Mutating a nanobody against an enterococcal LytTR-type protein

The target was an HTH LytTR-type domain-containing protein from Enterococcus, possibly just one domain of it. Its binding site consisted mostly of strands, with a few loop residues.

Target sequence: MHINFTWVKEKAINEIDIFANPENEARLLHIEKQLQQEQELLAIDPKNNRSVKLSLNQILSFETLGHLVKVTLLDQKSYILQKRLKELTALESQNFYRINNSQILNLNCIQSFQLGEHARLEVHTQTASIYVVSRHYAKNIKEKLSCSNN

Starting nanobody: QVQLQESGGGLVQAGGSLRLSCAASGRTFSDYVMGWFRKAPGKEREFVAAISWSGKNTYYADSVKGRFAFSRDNAKNTVYLQMNSLKPEDTAVYYCVANNSNSILVLRASQYDYWGQGTQVTVSS

This is the structural model for those sequences.
């Protein structure tokens, strides 16, 4: 399968045109589903126990909280997600990666990173939060940050 | 648990320098983000500086950037705040602070679980 990209500056950011032979319809419907993967998550506001829809682009990190997950937003508000971290691996397509045993981080929010002690990374985010990437994850995260095309 | 002991405060003329130290006892020091906050009479506590687990990243309040330098020595379980070009508005009680976590919002006082007793810095004009 050969794939070519054409960049059209005037195209709206939320629009993608795909031009292909009709025999690829089933394949493209599958791709369409992947492209329309969750842009939102359903979480619980712990202050009033209400369900809230969260846009992925406002999420900074996920962290274990007992049997649940705490979701921290860029504005530092927190919500509860009734899932386990291992159930969030699909969000890697949106640049969310496991950085240690308790946390998943939005790599789009990283401003800088540096080697720490014992083969760990120290990551500085746009919100002035800092995170440790443990040794087990550090090589993969460093590669993703170094190979990013913006 | 960690216990924090500040030293190096005192009286200094405007334009002068002081070096604050904070010795930590207890658990492995390299697991802690360290910081300094200060409180002047009639004012709320103010972030001064923070330093990452390895010491390789430092963060400063705008009011002290370029004048203060924060460093840590993990072998000695000690951090140092070199304060240069001191001004009367730097007068405050300076608190060494620490947090044992994989992440922290460095500017927020509530993020630090451990606080020293404080050391007075007085800058006369």

All structures and binding outcomes here came from computer prediction rather than experiment. Residues are numbered sequentially along each chain, not by an antibody scheme.

At the start, the nanobody's CDR2 gathered around target Glu122, while its CDR3 made backbone hydrogen bonds with target Ala128, Ile130 and Val132. Each mutant was compared with the parent sequence, meaning the best design so far. Mutations always refer to the binder.

1. K56G/Y59Q/S103P/L105G changed both loops. Lys56 had touched target Gln114 and Leu115, Tyr59 target His124 and Ile130, Ser103 target Gln103 and Tyr131, and Leu105 target Gln76 and Ala128. The set made predicted binding far worse and was dropped. No reliable complex emerged, and the loss could not be assigned to any one mutation.

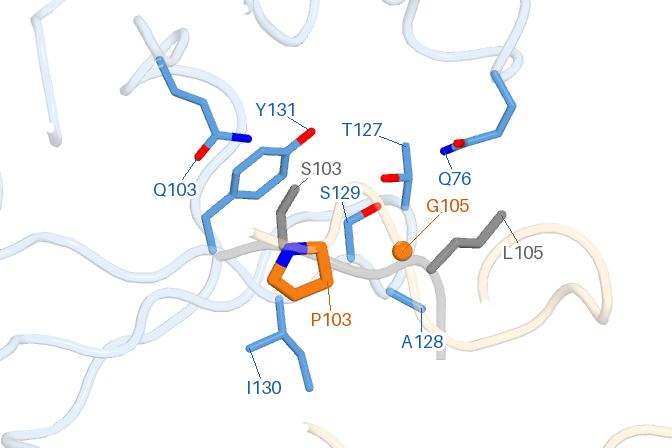
S103P/L105G near target Gln76, Gln103, Ala128 and Tyr131, with old side chains gray, new ones orange and target residues blue. In every panel, a dashed line is a polar contact in that particular model; the text goes by what most predictions agree on, which may be fewer bonds.

2. V106L lengthened a CDR3 residue that lay against target Ile130 and bonded backbone to backbone with Ala128. It improved predicted binding and entered the parent sequence. Leucine kept both contacts and also packed on Ala128, so its extra reach probably covered more of this nonpolar patch.

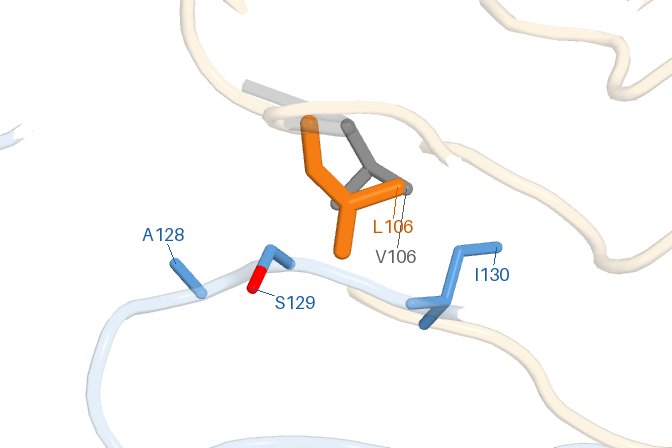
V106L beside target Ala128, Ser129 and Ile130.

3. Y59K replaced the ring resting on target His124 and Ile130. Once it was introduced, the nanobody became a far weaker predicted binder, with no dependable pose, and the mutant was discarded. A flexible, charged chain may have been a poor substitute for the ring's packing in this parent.

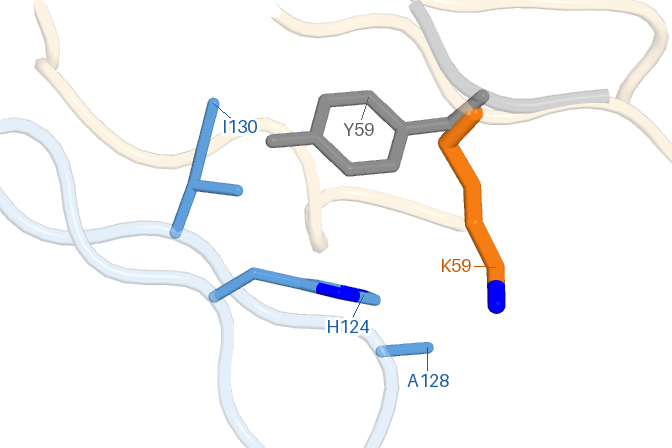
Y59K overlaid on the parent's pose, near target His124, Ala128 and Ile130.

4. S30H/S52G/L106R/L107M touched all three CDRs. Ser30 had grazed target Glu117, Ser52 had hydrogen-bonded to target Glu122, and both leucines had packed on target Ala128, with Leu106 also on Ile130. The combination made modelled binding much worse and was rejected. The complex was too uncertain to interpret, though a charge on the nonpolar patch was one suspect.

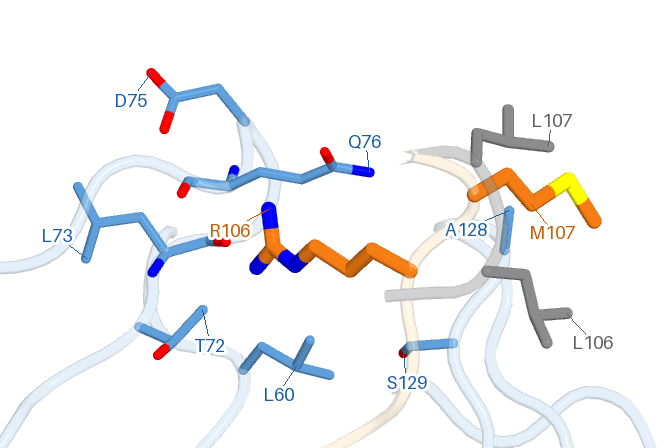
L106R/L107M overlaid on the parent's pose, near target Asp75, Gln76 and Ala128.

5. Consider L105Q, at a CDR3 leucine that now touched only target Gln76. Predicted binding improved, and the mutation was kept. Glutamine still met Gln76, reached target Ala128 and hydrogen-bonded to the backbone of target Thr127. Its amide apparently used a polar partner that leucine could not.

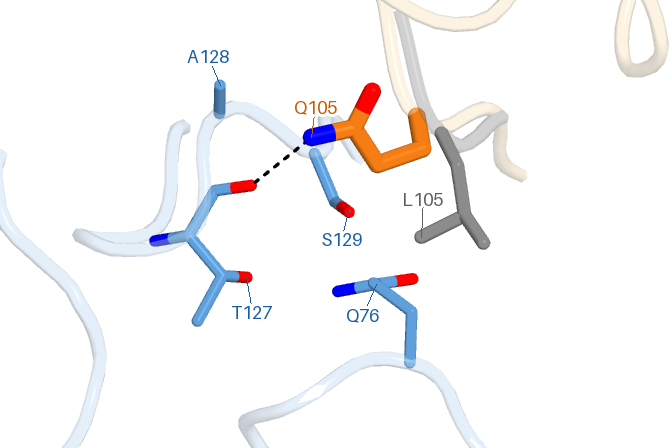
L105Q among target Gln76, Thr127 and Ala128.

6. N57F replaced a CDR2 asparagine that touched target Gln114 and hydrogen-bonded to Glu122. With it, the nanobody was predicted to be neither tighter nor weaker, so the parent sequence stayed. The ring packed on target His124 and Ile130 instead, and that gain may have roughly offset the lost bond.

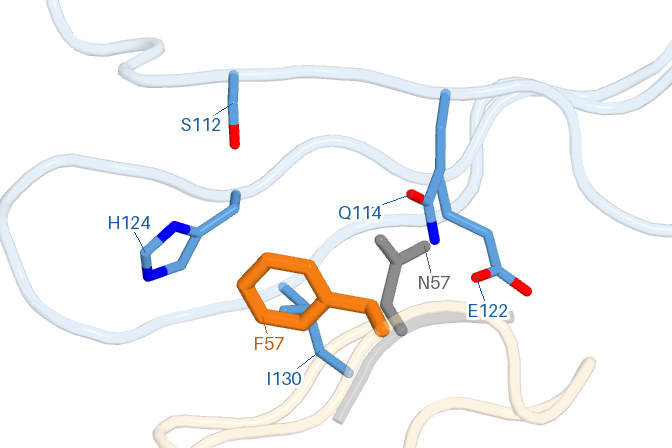
N57F near target Gln114, Glu122, His124 and Ile130.

7. K56S/N57F/N99Q/I104V paired the same ring with three other mutations. Lys56 had only brushed target residues 114 to 116, Asn57 had contacted target Gln114 and Glu122, Asn99 had no steady partner, and Ile104 had packed on and backbone-bonded to target Ile130. The set made predicted binding better, and all four joined the parent sequence. Ser56 took over the Gln114 contact and the Glu122 bond, while Phe57 covered His124 and Ile130. Val104 kept only the backbone bond, and Gln99 had no steady contact either. Among smaller shifts, binder Asn74 bonded to target Glu117 and binder Tyr59 left Ile130. Serine plausibly restored what N57F alone gave up, but its contribution was not isolated.

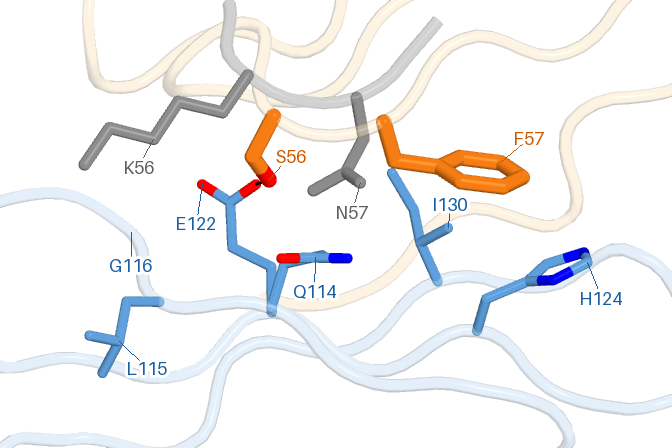
K56S/N57F near target Gln114, Glu122, His124 and Ile130.

8. Consider S52D, at a serine hydrogen-bonded to target Glu122. It worsened predicted binding and was dropped. Aspartate put a negative charge beside the glutamate, and binder Ser54 lost its backbone bond to Glu122 and its packing on target Gly116 and Glu117. Repulsion probably displaced the loop.

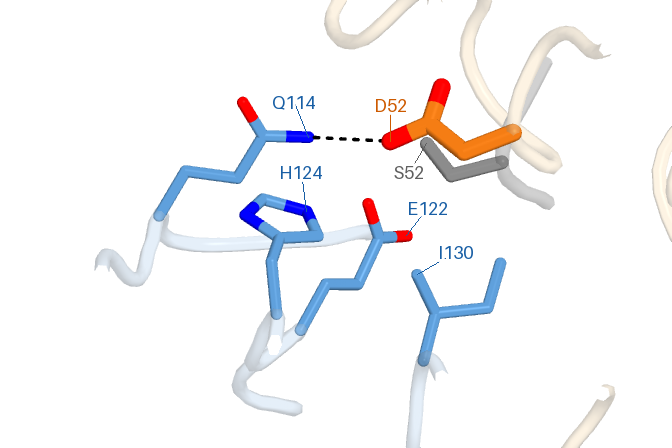
S52D near target Gln114, Glu122, His124 and Ile130.

9. S52A removed the hydroxyl that made the same bond to target Glu122. The nanobody became neither a tighter nor a weaker predicted binder, and Ser52 stayed. Alanine only skimmed Glu122 and Ile130, while binder Ser30 gained a bond to target Glu117. The Ser52 bond thus seemed dispensable, suggesting that aspartate had suffered from its charge or size.

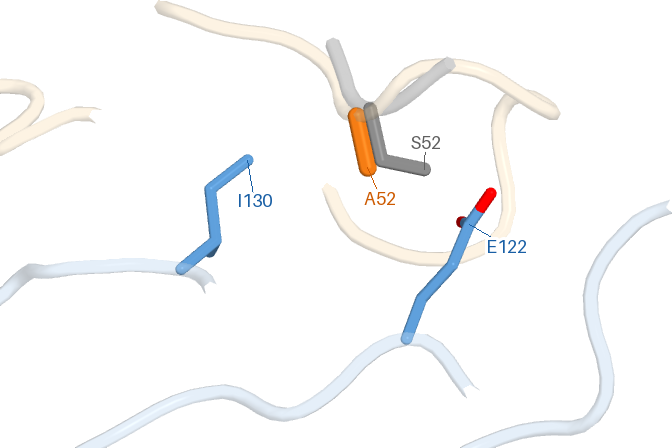
S52A beside target Glu122 and Ile130.

10. S103R enlarged a CDR3 serine that hydrogen-bonded to target Gln103 and packed on Tyr131. It made predicted binding far worse and was rejected. Arginine kept the Tyr131 contact and formed a salt bridge with target Glu63, but lost the Gln103 bond and approached the positive target Lys70. The salt bridge apparently could not repay those costs.

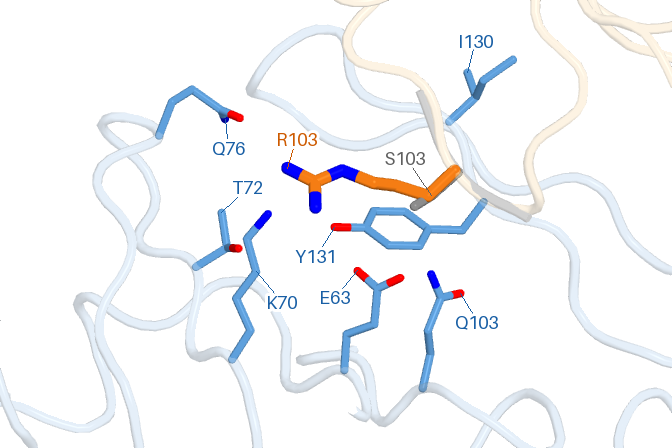
S103R among target Glu63, Lys70, Gln103 and Tyr131.

11. Consider Y59R, at the tyrosine that now rested on target His124 and Ala128. It left predicted binding about the same and was not adopted. Arginine made only glancing contact with either, while binder Gln105 regained Ala128. The contacts did not explain the contrast with lysine, though Phe57, absent then, may have made Tyr59 less necessary.

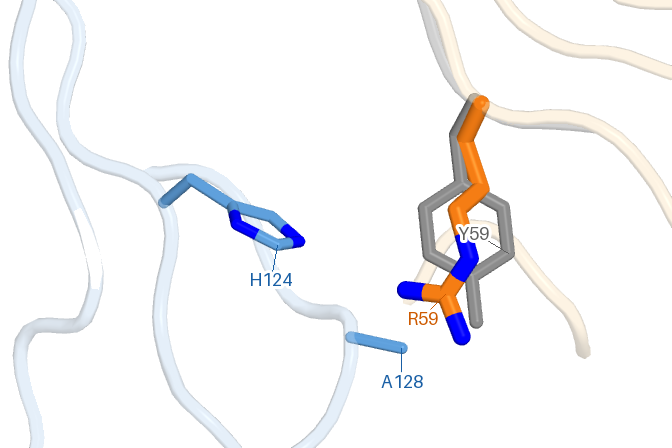
Y59R beside target His124 and Ala128.

12. L107I reshaped a CDR3 side chain lying on target Ala128. Once it was introduced, expected binding was essentially unchanged, and leucine was retained. Isoleucine hardly reached Ala128, suggesting that this contact contributed little.

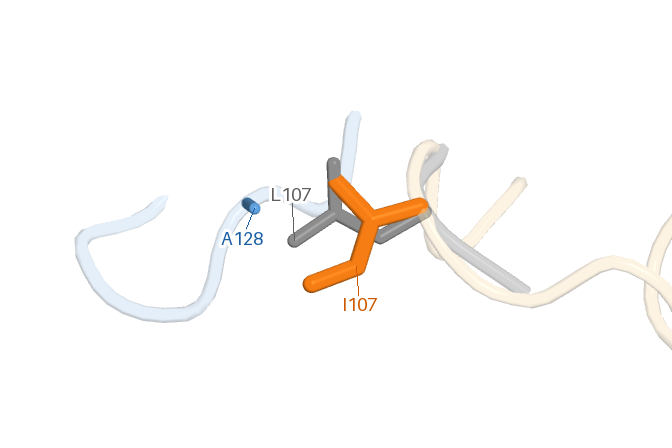
L107I beside target Ala128.

13. W53R/V104I/Q105F/Q111Y altered CDR2 and CDR3. Trp53 had spanned target Glu122, Ile130, Tyr131 and Val132. Val104 had backbone-bonded to target Ile130, Gln105 had contacted target Gln76 and Thr127, and Gln111 had no steady partner. The set made predicted binding far worse and was discarded. No credible pose remained. Losing tryptophan's broad surface was a plausible cause, but was never tested alone.

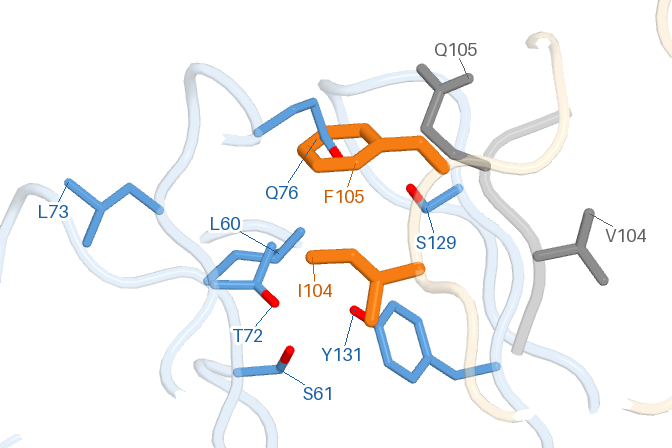
V104I/Q105F overlaid on the parent's pose, near target Gln76, Ser129 and Tyr131.

14. Consider S103L, again at the serine contacting target Gln103 and Tyr131. It sharply worsened predicted binding and was dropped. Leucine touched Tyr131 but could not bond to Gln103, and binder Gln105 lost its bond to target Thr127. Since an uncharged replacement fared as poorly as arginine, serine's small size, its hydroxyl or both probably mattered.

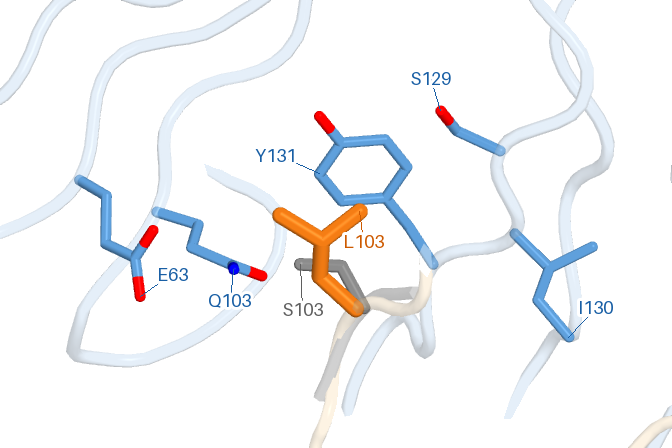
S103L near target Glu63, Gln103 and Tyr131.

15. D31E/S52K/S54H/S56H enlarged an aspartate that grazed target Arg120 and the three serines hydrogen-bonded to target Glu122. With these mutations, the nanobody became a far weaker predicted binder, and the parent sequence stood. The complex could not be placed with confidence. Three bulky replacements may have crowded the glutamate.

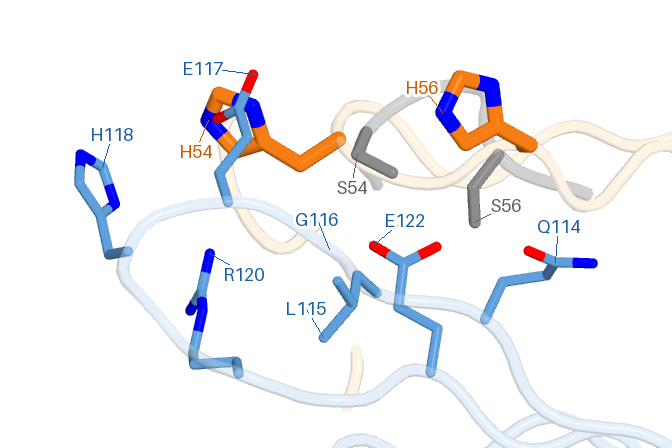
S54H/S56H overlaid on the parent's pose, near target Gln114, Glu117 and Glu122.

16. S52L/S56N/F57L/V104L replaced two serines bonded to target Glu122, the ring on target His124 and Ile130, and the valine backbone-bonded to Ile130. The combination made modelled binding much worse and was rejected. Without a trustworthy pose, crowding and lost ring packing could not be told apart as causes.

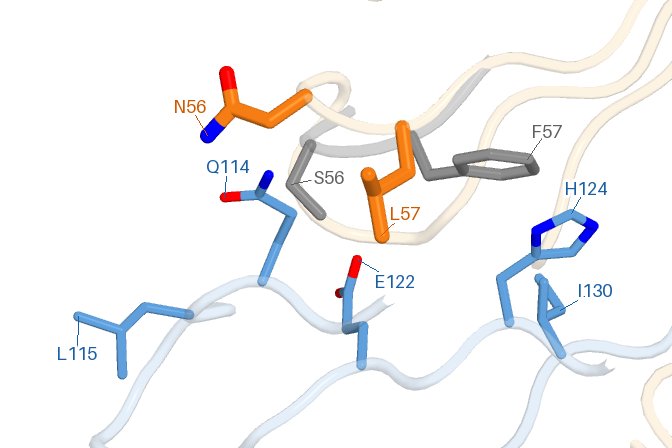
S56N/F57L overlaid on the parent's pose, near target Gln114, Glu122, His124 and Ile130.

17. Consider S56T, at the serine that touched target Gln114 and hydrogen-bonded to Glu122. It left predicted binding much as it was, so serine stayed. Threonine preserved both contacts, presumably because it offered the same hydroxyl and its methyl group had room.

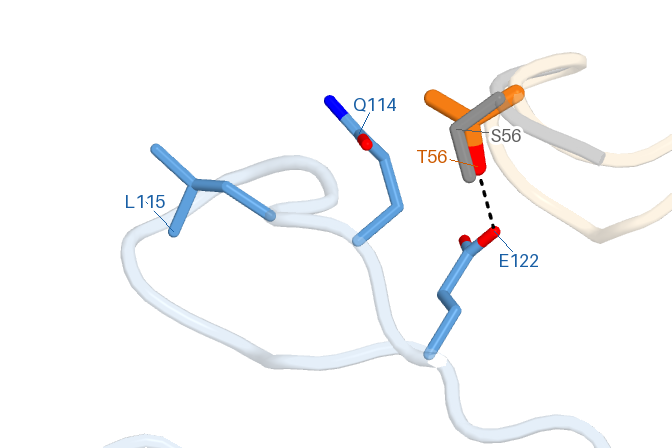
S56T beside target Gln114, Leu115 and Glu122.

The best design was mutant 7, carrying K56S/N57F/N99Q/I104V/L105Q/V106L. Its interface was modelled with confidence, and its predicted binding was far better than the starting nanobody's.

Final sequence: QVQLQESGGGLVQAGGSLRLSCAASGRTFSDYVMGWFRKAPGKEREFVAAISWSGSFTYYADSVKGRFAFSRDNAKNTVYLQMNSLKPEDTAVYYCVAQNSNSVQLLRASQYDYWGQGTQVTVSS

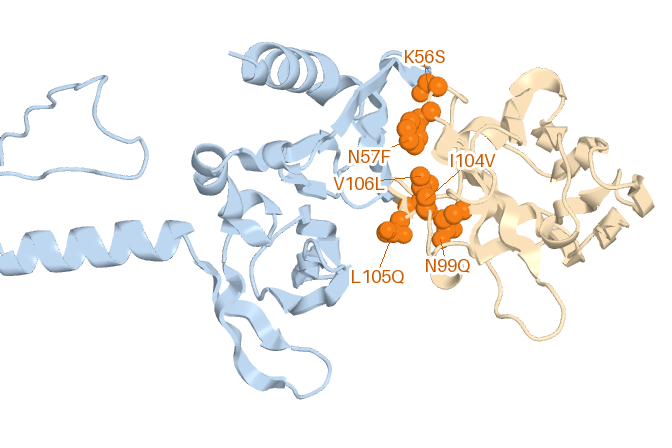
The whole final complex, with the target pale blue, the binder pale orange and side chains differing from the start as orange spheres.

The predictions favored a binder that surrounded target Glu122 with small hydrogen-bond donors: serine at 54 and serine or threonine at 56, with serine or alanine at 52. Beside them, Trp53 and Phe57 covered the surface around target Ile130, although neither was shown to help on its own. Tyrosine was the safest choice at 59.

In CDR3, the favored design paired the backbones of residues 102, 104 and 106 with target Val132, Ile130 and Ala128. It had serine at 103 for target Gln103, glutamine at 105 for the Thr127 backbone, and leucine at 106 for the nonpolar patch, while 107 accepted leucine or isoleucine. The predictions argued against a negative charge next to Glu122, large side chains at 103, lysine at 59 and, less certainly, several bulky CDR2 replacements at once.